Engineer: How does a small protein grip a helical surface where greasy side chains lie among charged ones? The target is a hemerythrin-like domain-containing protein from Rhodospirillales, and the binder is a 72-residue minibinder.

Target sequence: MSAPRRAPHAIGHPDIDRAHSALADVIGVLSAGYCDADLVDTQIKILERYVIEHFALEESLMFDSGYPDLAEHKALHQYFREKVRRLRAQWAETGHPDLHKSIAEDLSDWLSGHIESADRAYIPWILGTLTAE

Starting binder: MTTDELLREAREIHRKYPDDMKLRSLFAITRLYSIMMAMRIHPGEYEEEFREYFEKLARLLKKLREKKAAEQ

Structure prediction before any mutation:
């Protein structure tokens, strides 16, 4: 049996945690190299669309809370969106599952690190345990 | 059958068939669509695709339930 899919650690906001888990599931299937082309195409398209919506939610919550490092956090989000856009472009050009697998694994590693560092940092602000002082 | 009931059953069957990549793929797609629709900013173009994948997942779950019953 293959190793369990790496689930991102919960950071304490139910809606954000659910979104992270769903992202990790899609990226995990892509990184495993499953080769049904219609499903891969759909997974990449929905991943790209959902990343936009999810990051917009996080950025809105950070803005409303007064989180001081919002601009730096947005830059991390843009970096990830660009990686996903490159995955979609590579898939559209080649359809080659081995290259998708490598990029998806990189996305999975990046997302996990982003959640444990940058996302965890804003959580006290949106939950109201820290404020601009 | 509601989306929540479908996804709950998919998780249960996934535990029994953890290496079924079609199940993992359809679950991940259907779940993400359901979350996007709940956010209320889902474009109307996703509703038809969601229904398609919901039905594909439901059919696969039926086959896997029947497979498990036959193995007993």
């Amino acid at each position: 049996m293959s190793a369990p899919r790496r689930a991102p650690h919960a950071i304490g906001h139910p809606d954000i945690d659910r979104a992270h888990s769903a992202l990790a599931d899609v990226i995990g299937v892509l990184s495993a190299g499953y080769c049904d082309a219609d499903l891969v195409d759909t997974q990449i398209k929905i991943l790209e669309r959902y990343v936009i919506e999810h990051f917009a939610l996080e950025e809105s919550l950070m803005f409303d809370s007064g989180y001081p490092d919002l601009a730096e956090h947005k830059a991390l989000h843009q970096y990830f969106r660009e990686k996903v856009r490159r995955l979609r472009a590579q898939w559209a050009e080649t359809g080659h599952p081995d290259l998708h697998k490598s990029i998806a694994e990189d996305l999975s590693d990046w997302l996990s690190g982003h959640i444990e560092s940058a996302d965890r940092a804003y959580i006290p602000w949106i939950l109201g345990t820290l404020t601009a002082e | 059958m509601t989306t929540d009931e479908l996804l709950r059953e998919a998780r249960e069957i996934h535990r029994k068939y953890p290496d079924d990549m079609k199940l993992r793929s359809l679950f991940a797609i259907t779940r993400l669509y359901s979350i996007m629709m709940a956010m209320r900013i889902h474009p109307g173009e996703y509703e038809e695709e969601f229904r398609e994948y919901f039905e594909k997942l439901a059919r696969l779950l039926k086959k896997l339930r029947e497979k498990k019953a036959a193995e007993q």

Analyst: It has to cover the nonpolar patches without stranding charges away from water. Every structure and outcome here is a computed prediction, not a laboratory measurement.

Engineer: Might the Y53E variant be expected to bind the target better or more poorly?

Analyst: Far poorer binding is expected. The binder's Tyr53, in helix 3, rests against the target's Thr42 and hydrogen-bonds to it. Glutamate finds no lasting partner, and the binder sits differently, which suggests that the ring helps to seat it. The starting design remains the current lead.

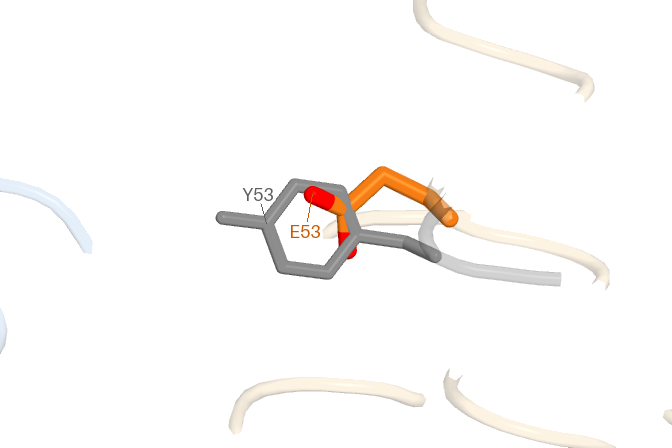
Y53E, with the old binder laid onto the new pose, the old side chain gray and the new one orange; target residues, blue in close-ups, are here too distant to draw. Here and below, any dashes link polar atoms that lie close in one sampled model; the description keeps to bonds found in a majority of the models.

Engineer: Would ordering M21I with I29M give me a better binder than I have now?

Analyst: No, the prediction is a much worse one. Both positions are in the binder's helix 2, where Met21 lies against the target's Val29 and Tyr34, and Ile29 against the target's Thr42 and Gln43. The variant cannot be placed reliably. Both swaps stay nonpolar, so shape may matter, but I cannot separate their effects.

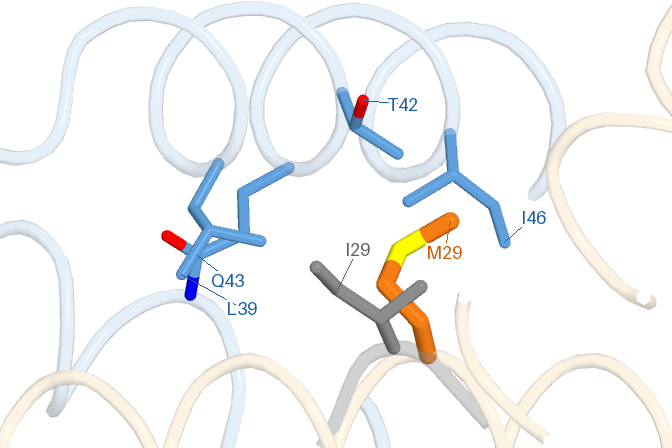
I29M, with the variant laid onto the earlier pose, beside target Leu39, Thr42, Gln43 and Ile46.

Engineer: Is complex formation favoured or disfavoured by M21Q?

Analyst: Strongly disfavoured, in the prediction, and no dependable pose emerges. Glutamine is about as long as methionine but ends in a polar amide, probably a poor substitute against the target's Val29 and Tyr34.

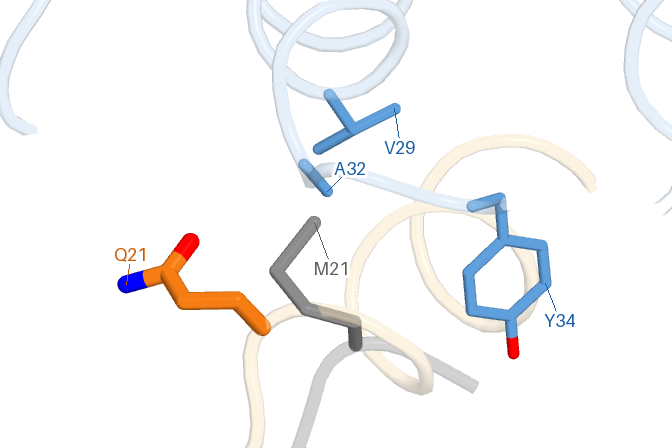
M21Q beside target Val29, Ala32 and Tyr34.

Engineer: Would M21L together with I29R make the binder better?

Analyst: Probably not; it looks far worse, with no trustworthy placement from which to read contacts. Leucine branches where the binder's Met21 does not, and arginine brings a long, charged chain to the spot facing target Thr42 and Gln43. Either could be responsible.

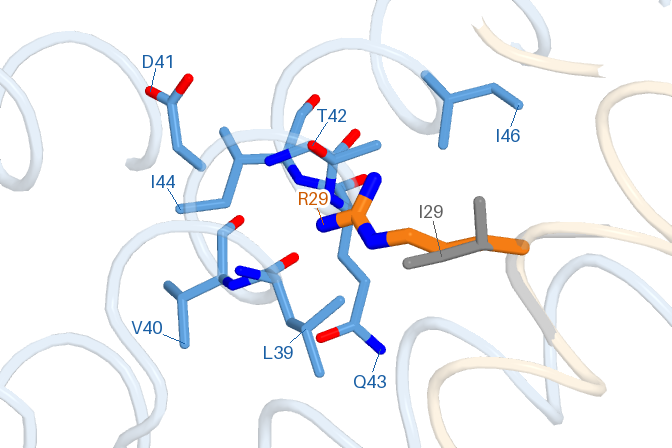
I29R, with the variant laid onto the earlier pose, among target residues including Leu39, Thr42, Gln43 and Ile46.

Engineer: Consider A28D. Does it raise, lower or preserve binding?

Analyst: It sharply lowers predicted binding. The binder's Ala28, in helix 2, fits against target Asp25 and Val26. Aspartate puts a negative charge beside that Asp25, so repulsion is a likely cause. The binder's Arg31 also stops packing against target Ser21.

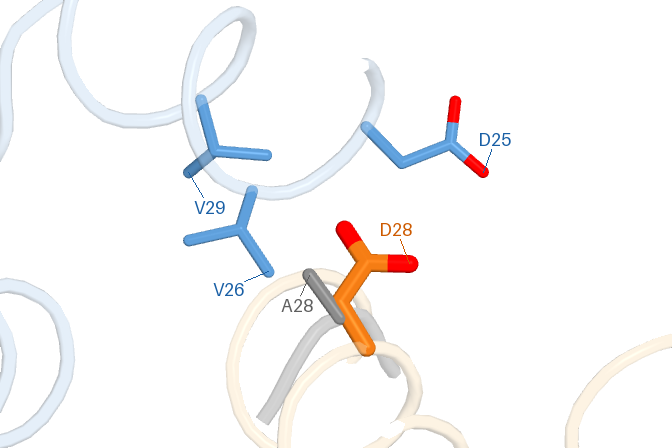
A28D beside target Asp25, Val26 and Val29.

Engineer: Explain how Y53R changes binding.

Analyst: It is predicted to erode binding severely. Arginine gives up the tyrosine's hold on target Thr42 for a salt bridge to target Asp41, but presses against the target's similarly charged Lys45. Although contacts appear elsewhere, binder Ser25 loses its hydrogen bond to target Gln43, and binder Ile29 leaves Thr42. With both charges faring badly, position 53 seems to prefer the neutral ring.

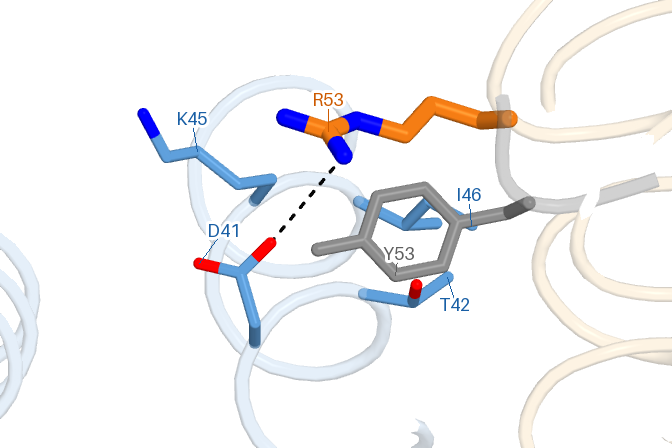
Y53R, with the old binder laid onto the new pose, beside target Asp41, Thr42, Lys45 and Ile46.

Engineer: Might the variant with K22R and I41H be expected to bind better or more poorly?

Analyst: Much poorer binding is expected. The binder's Lys22, in helix 2, only grazes target Tyr34, while its loop residue Ile41 leans on target Glu53. After the swaps the pose is too uncertain for contacts to explain the loss or single out a cause.

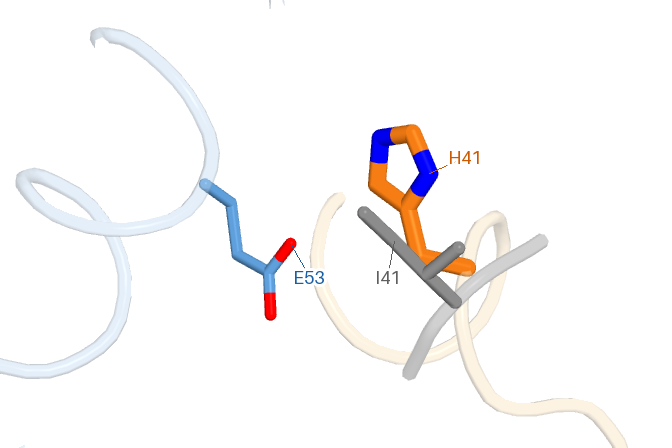
I41H, with the variant laid onto the earlier pose, beside target Glu53.

Engineer: Would ordering K22N with L32V give me a better binder than I have now?

Analyst: Yes, a better binder is predicted. Unlike the lysine, binder Asn22 nestles against target Asp36 and Leu39, hydrogen-bonding to both the backbone and side chain of Asp36. A short amide is well suited to such a loop. Binder Val32, also in helix 2, keeps leucine's partners, target Ala22, Val26, Ile46 and Tyr50. Elsewhere, binder Ile29 gains target Ile46 and binder Met36 gains target Arg49, while binder Ile41 leaves target Glu53. The contacts point toward asparagine, but this variant alone cannot assign credit. Both swaps enter the current lead.

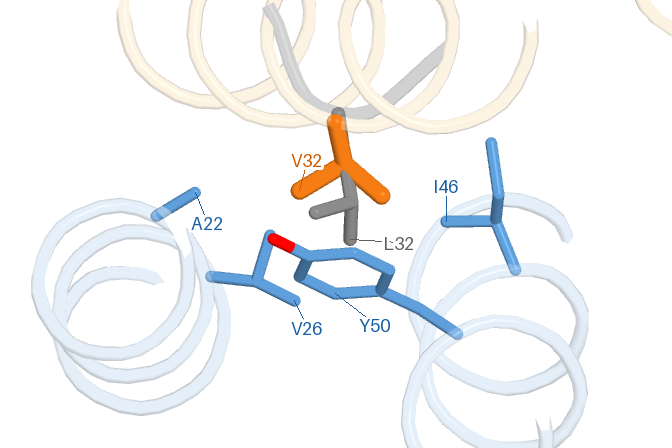
L32V beside target Ala22, Val26, Ile46 and Tyr50.

Engineer: Is complex formation favoured or disfavoured by R24Y?

Analyst: Disfavoured, as modelled. The binder's Arg24, in helix 2, lies on target Val29. Tyrosine keeps that contact and adds packing and a hydrogen bond with target Asp25. These added contacts do not explain the decline, and Arg24 stays.

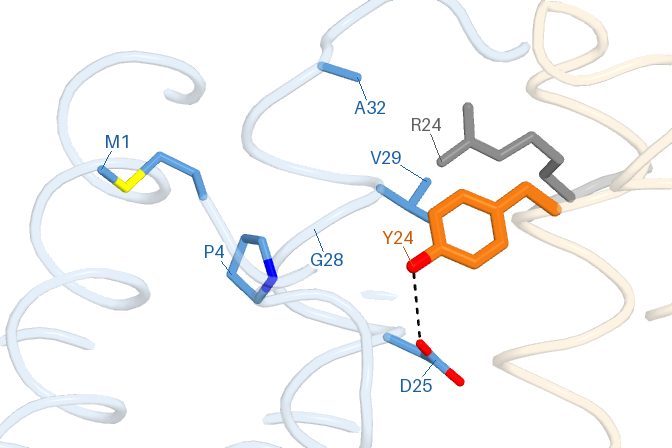
R24Y among target residues including Asp25, Gly28, Val29 and Ala32.

Engineer: Would N22H together with I35F make the binder better?

Analyst: Probably not; it looks far worse. Binder His22 hydrogen-bonds to target Tyr34 but lets go of the target's Asp36 and Leu39. Further along helix 2, Ile35 touches target Arg18 and Tyr50, whereas phenylalanine touches Ala19 and Tyr50. Losing the hold on Asp36 is a plausible cost, though the bulkier ring may contribute.

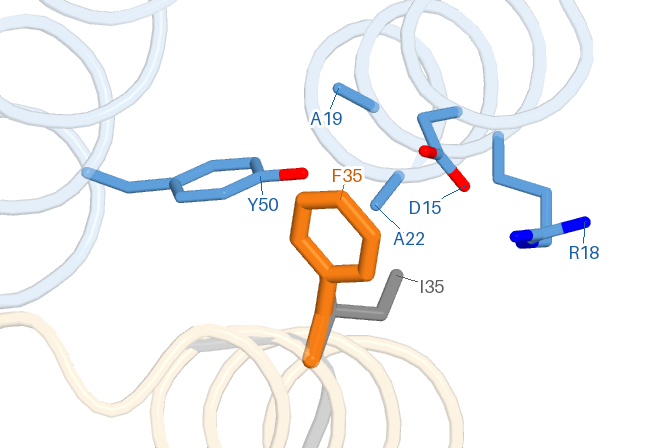
I35F beside target Asp15, Arg18, Ala19, Ala22 and Tyr50.

Engineer: Consider R31Q. Does it raise, lower or preserve binding?

Analyst: It roughly preserves predicted binding. The binder's Arg31, in helix 2, forms a salt bridge with target Asp25 and a hydrogen bond with target Ser21. Glutamine merely brushes Asp25, and other contacts come and go. The salt bridge appears dispensable, perhaps because water competes for those charges or new packing compensates. With no gain, the current lead keeps arginine.

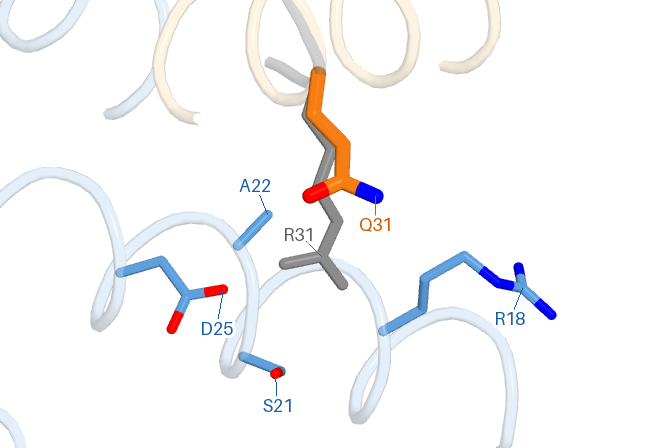
R31Q beside target Arg18, Ser21, Ala22 and Asp25.

Engineer: Explain briefly how S25F changes binding.

Analyst: It is expected to erode binding badly. The binder's Ser25, in helix 2, tucks against target Cys35 and Leu39 and hydrogen-bonds to target Gln43. With phenylalanine, no credible arrangement emerges. The ring cannot supply that hydroxyl and probably does not fit the space.

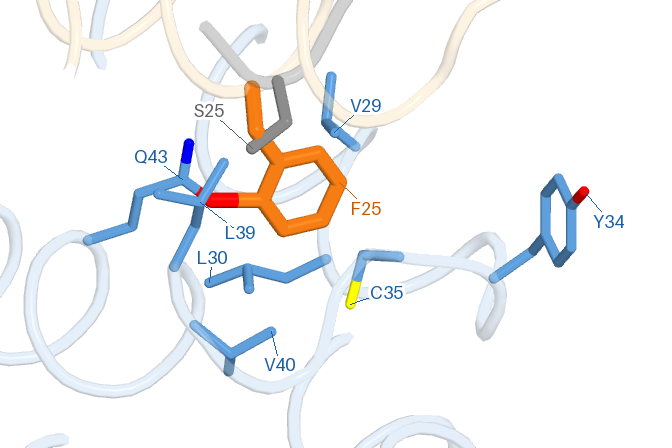
S25F among target residues including Val29, Tyr34, Cys35, Leu39 and Gln43.

Engineer: Might the V32L variant be expected to bind better or more poorly?

Analyst: It is expected to bind better. The restored leucine keeps target Ala22, Val26 and Tyr50 and exchanges target Ile46 for Leu23, so its extra reach probably fills this nonpolar patch more fully. Binder Asn22 loses its bond to the side chain of target Asp36 but keeps the one to the backbone. This variant becomes the current lead, and it implies that the earlier gain comes from K22N despite the valine.

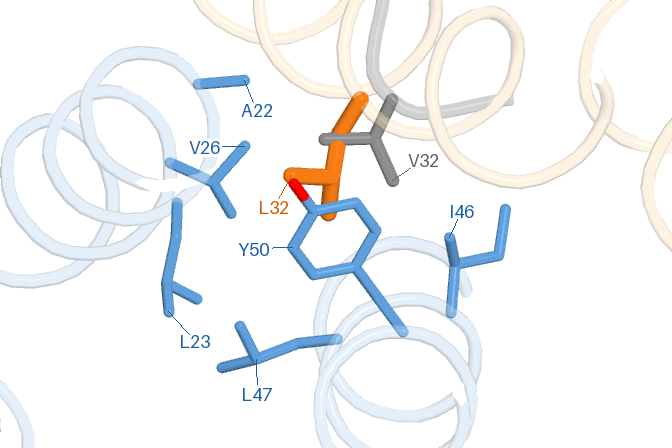
V32L beside target Ala22, Leu23, Val26, Ile46, Leu47 and Tyr50.

Engineer: Would ordering A28L give me a better binder than I have now?

Analyst: No, a far worse one is predicted. Binder Ala28 now sits against target Val26 and Val29, and leucine leaves the complex without a reliable pose. Since aspartate also fares badly here, there may be little room for anything beyond a methyl group, whatever its polarity.

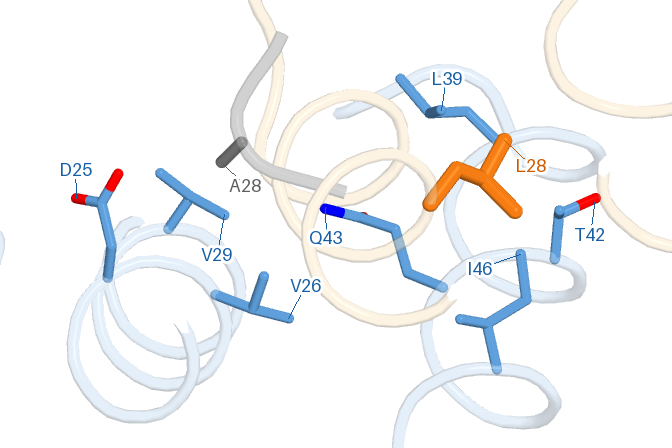
A28L, with the variant laid onto the earlier pose, among target residues including Asp25, Val26 and Val29.

Engineer: Is complex formation favoured or disfavoured by K63M?

Analyst: Heavily disfavoured, by the prediction. The binder's Lys63, in helix 3, forms salt bridges with target Asp36 and Asp38. Methionine offers a flexible chain without the charge, and the binder's placement becomes uncertain. That suggests the attraction to this acidic patch matters.

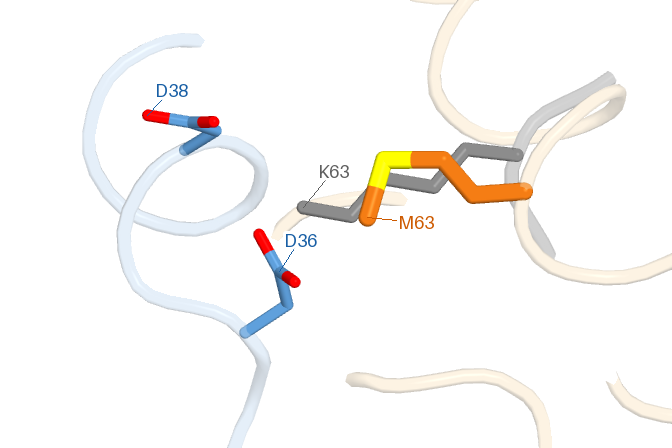
K63M, with the variant laid onto the earlier pose, beside target Asp36 and Asp38.

Engineer: Would K63R make the binder better?

Analyst: Probably not; it looks about the same. Arginine keeps the salt bridges to target Asp36 and Asp38. Taken with methionine's result, this suggests that positive charge counts for more than the group carrying it. The current lead keeps lysine.

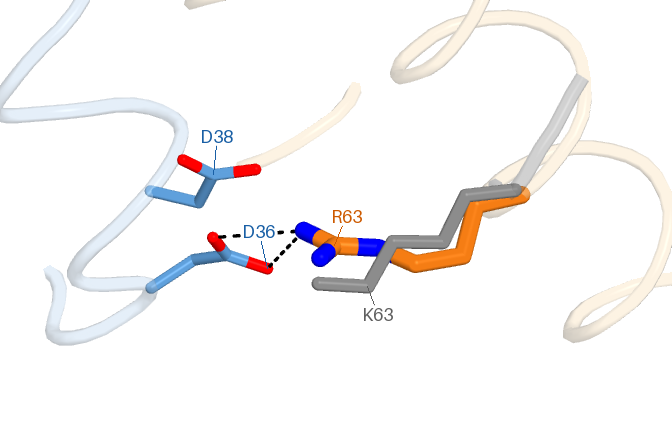
K63R beside target Asp36 and Asp38.

Engineer: Which design comes out best overall?

Analyst: The one carrying Asn22 with Leu32 restored. It differs from the start only by K22N, so that swap accounts for its better predicted binding, and its interface is modelled with confidence.

Final binder: MTTDELLREAREIHRKYPDDMNLRSLFAITRLYSIMMAMRIHPGEYEEEFREYFEKLARLLKKLREKKAAEQ

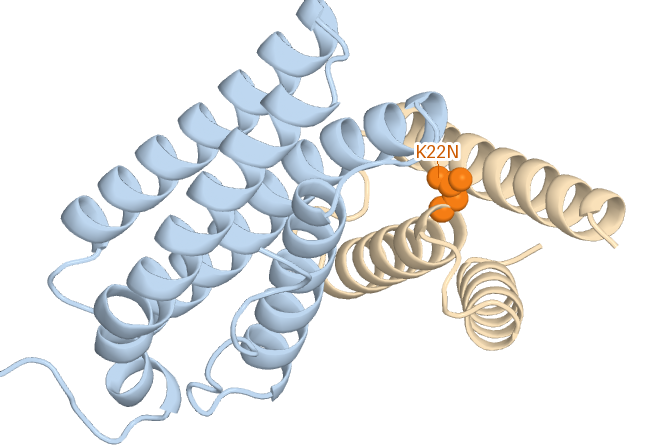
The whole final complex, with the target pale blue, the binder pale orange and the side chain changed by K22N as orange spheres.

Engineer: What does this target want from a binder?

Analyst: The predictions favour a helix 2 with nonpolar side chains of well-matched size. The binder's Ile29, Leu32, Ile35 and Met36 cover the surface around target Val26, Ile46 and Tyr50, with leucine preferred to valine at 32. The binder's Ser25 and Ala28 appear to need to stay small, and its Asn22 supplies a short amide for the backbone of target Asp36.

On helix 3, they favour tyrosine at 53, which finally lies against target Lys45, Ile46 and Arg49, and lysine or arginine at 63 for target Asp36 and Asp38. Salt bridges are not equally valuable, since binder position 31 tolerates glutamine. The predictions also support keeping the binder's Met21 and Arg24, and they argue against bulk at 25 or 28, an acid facing target Asp25, a charge at 53 and removing the charge at 63.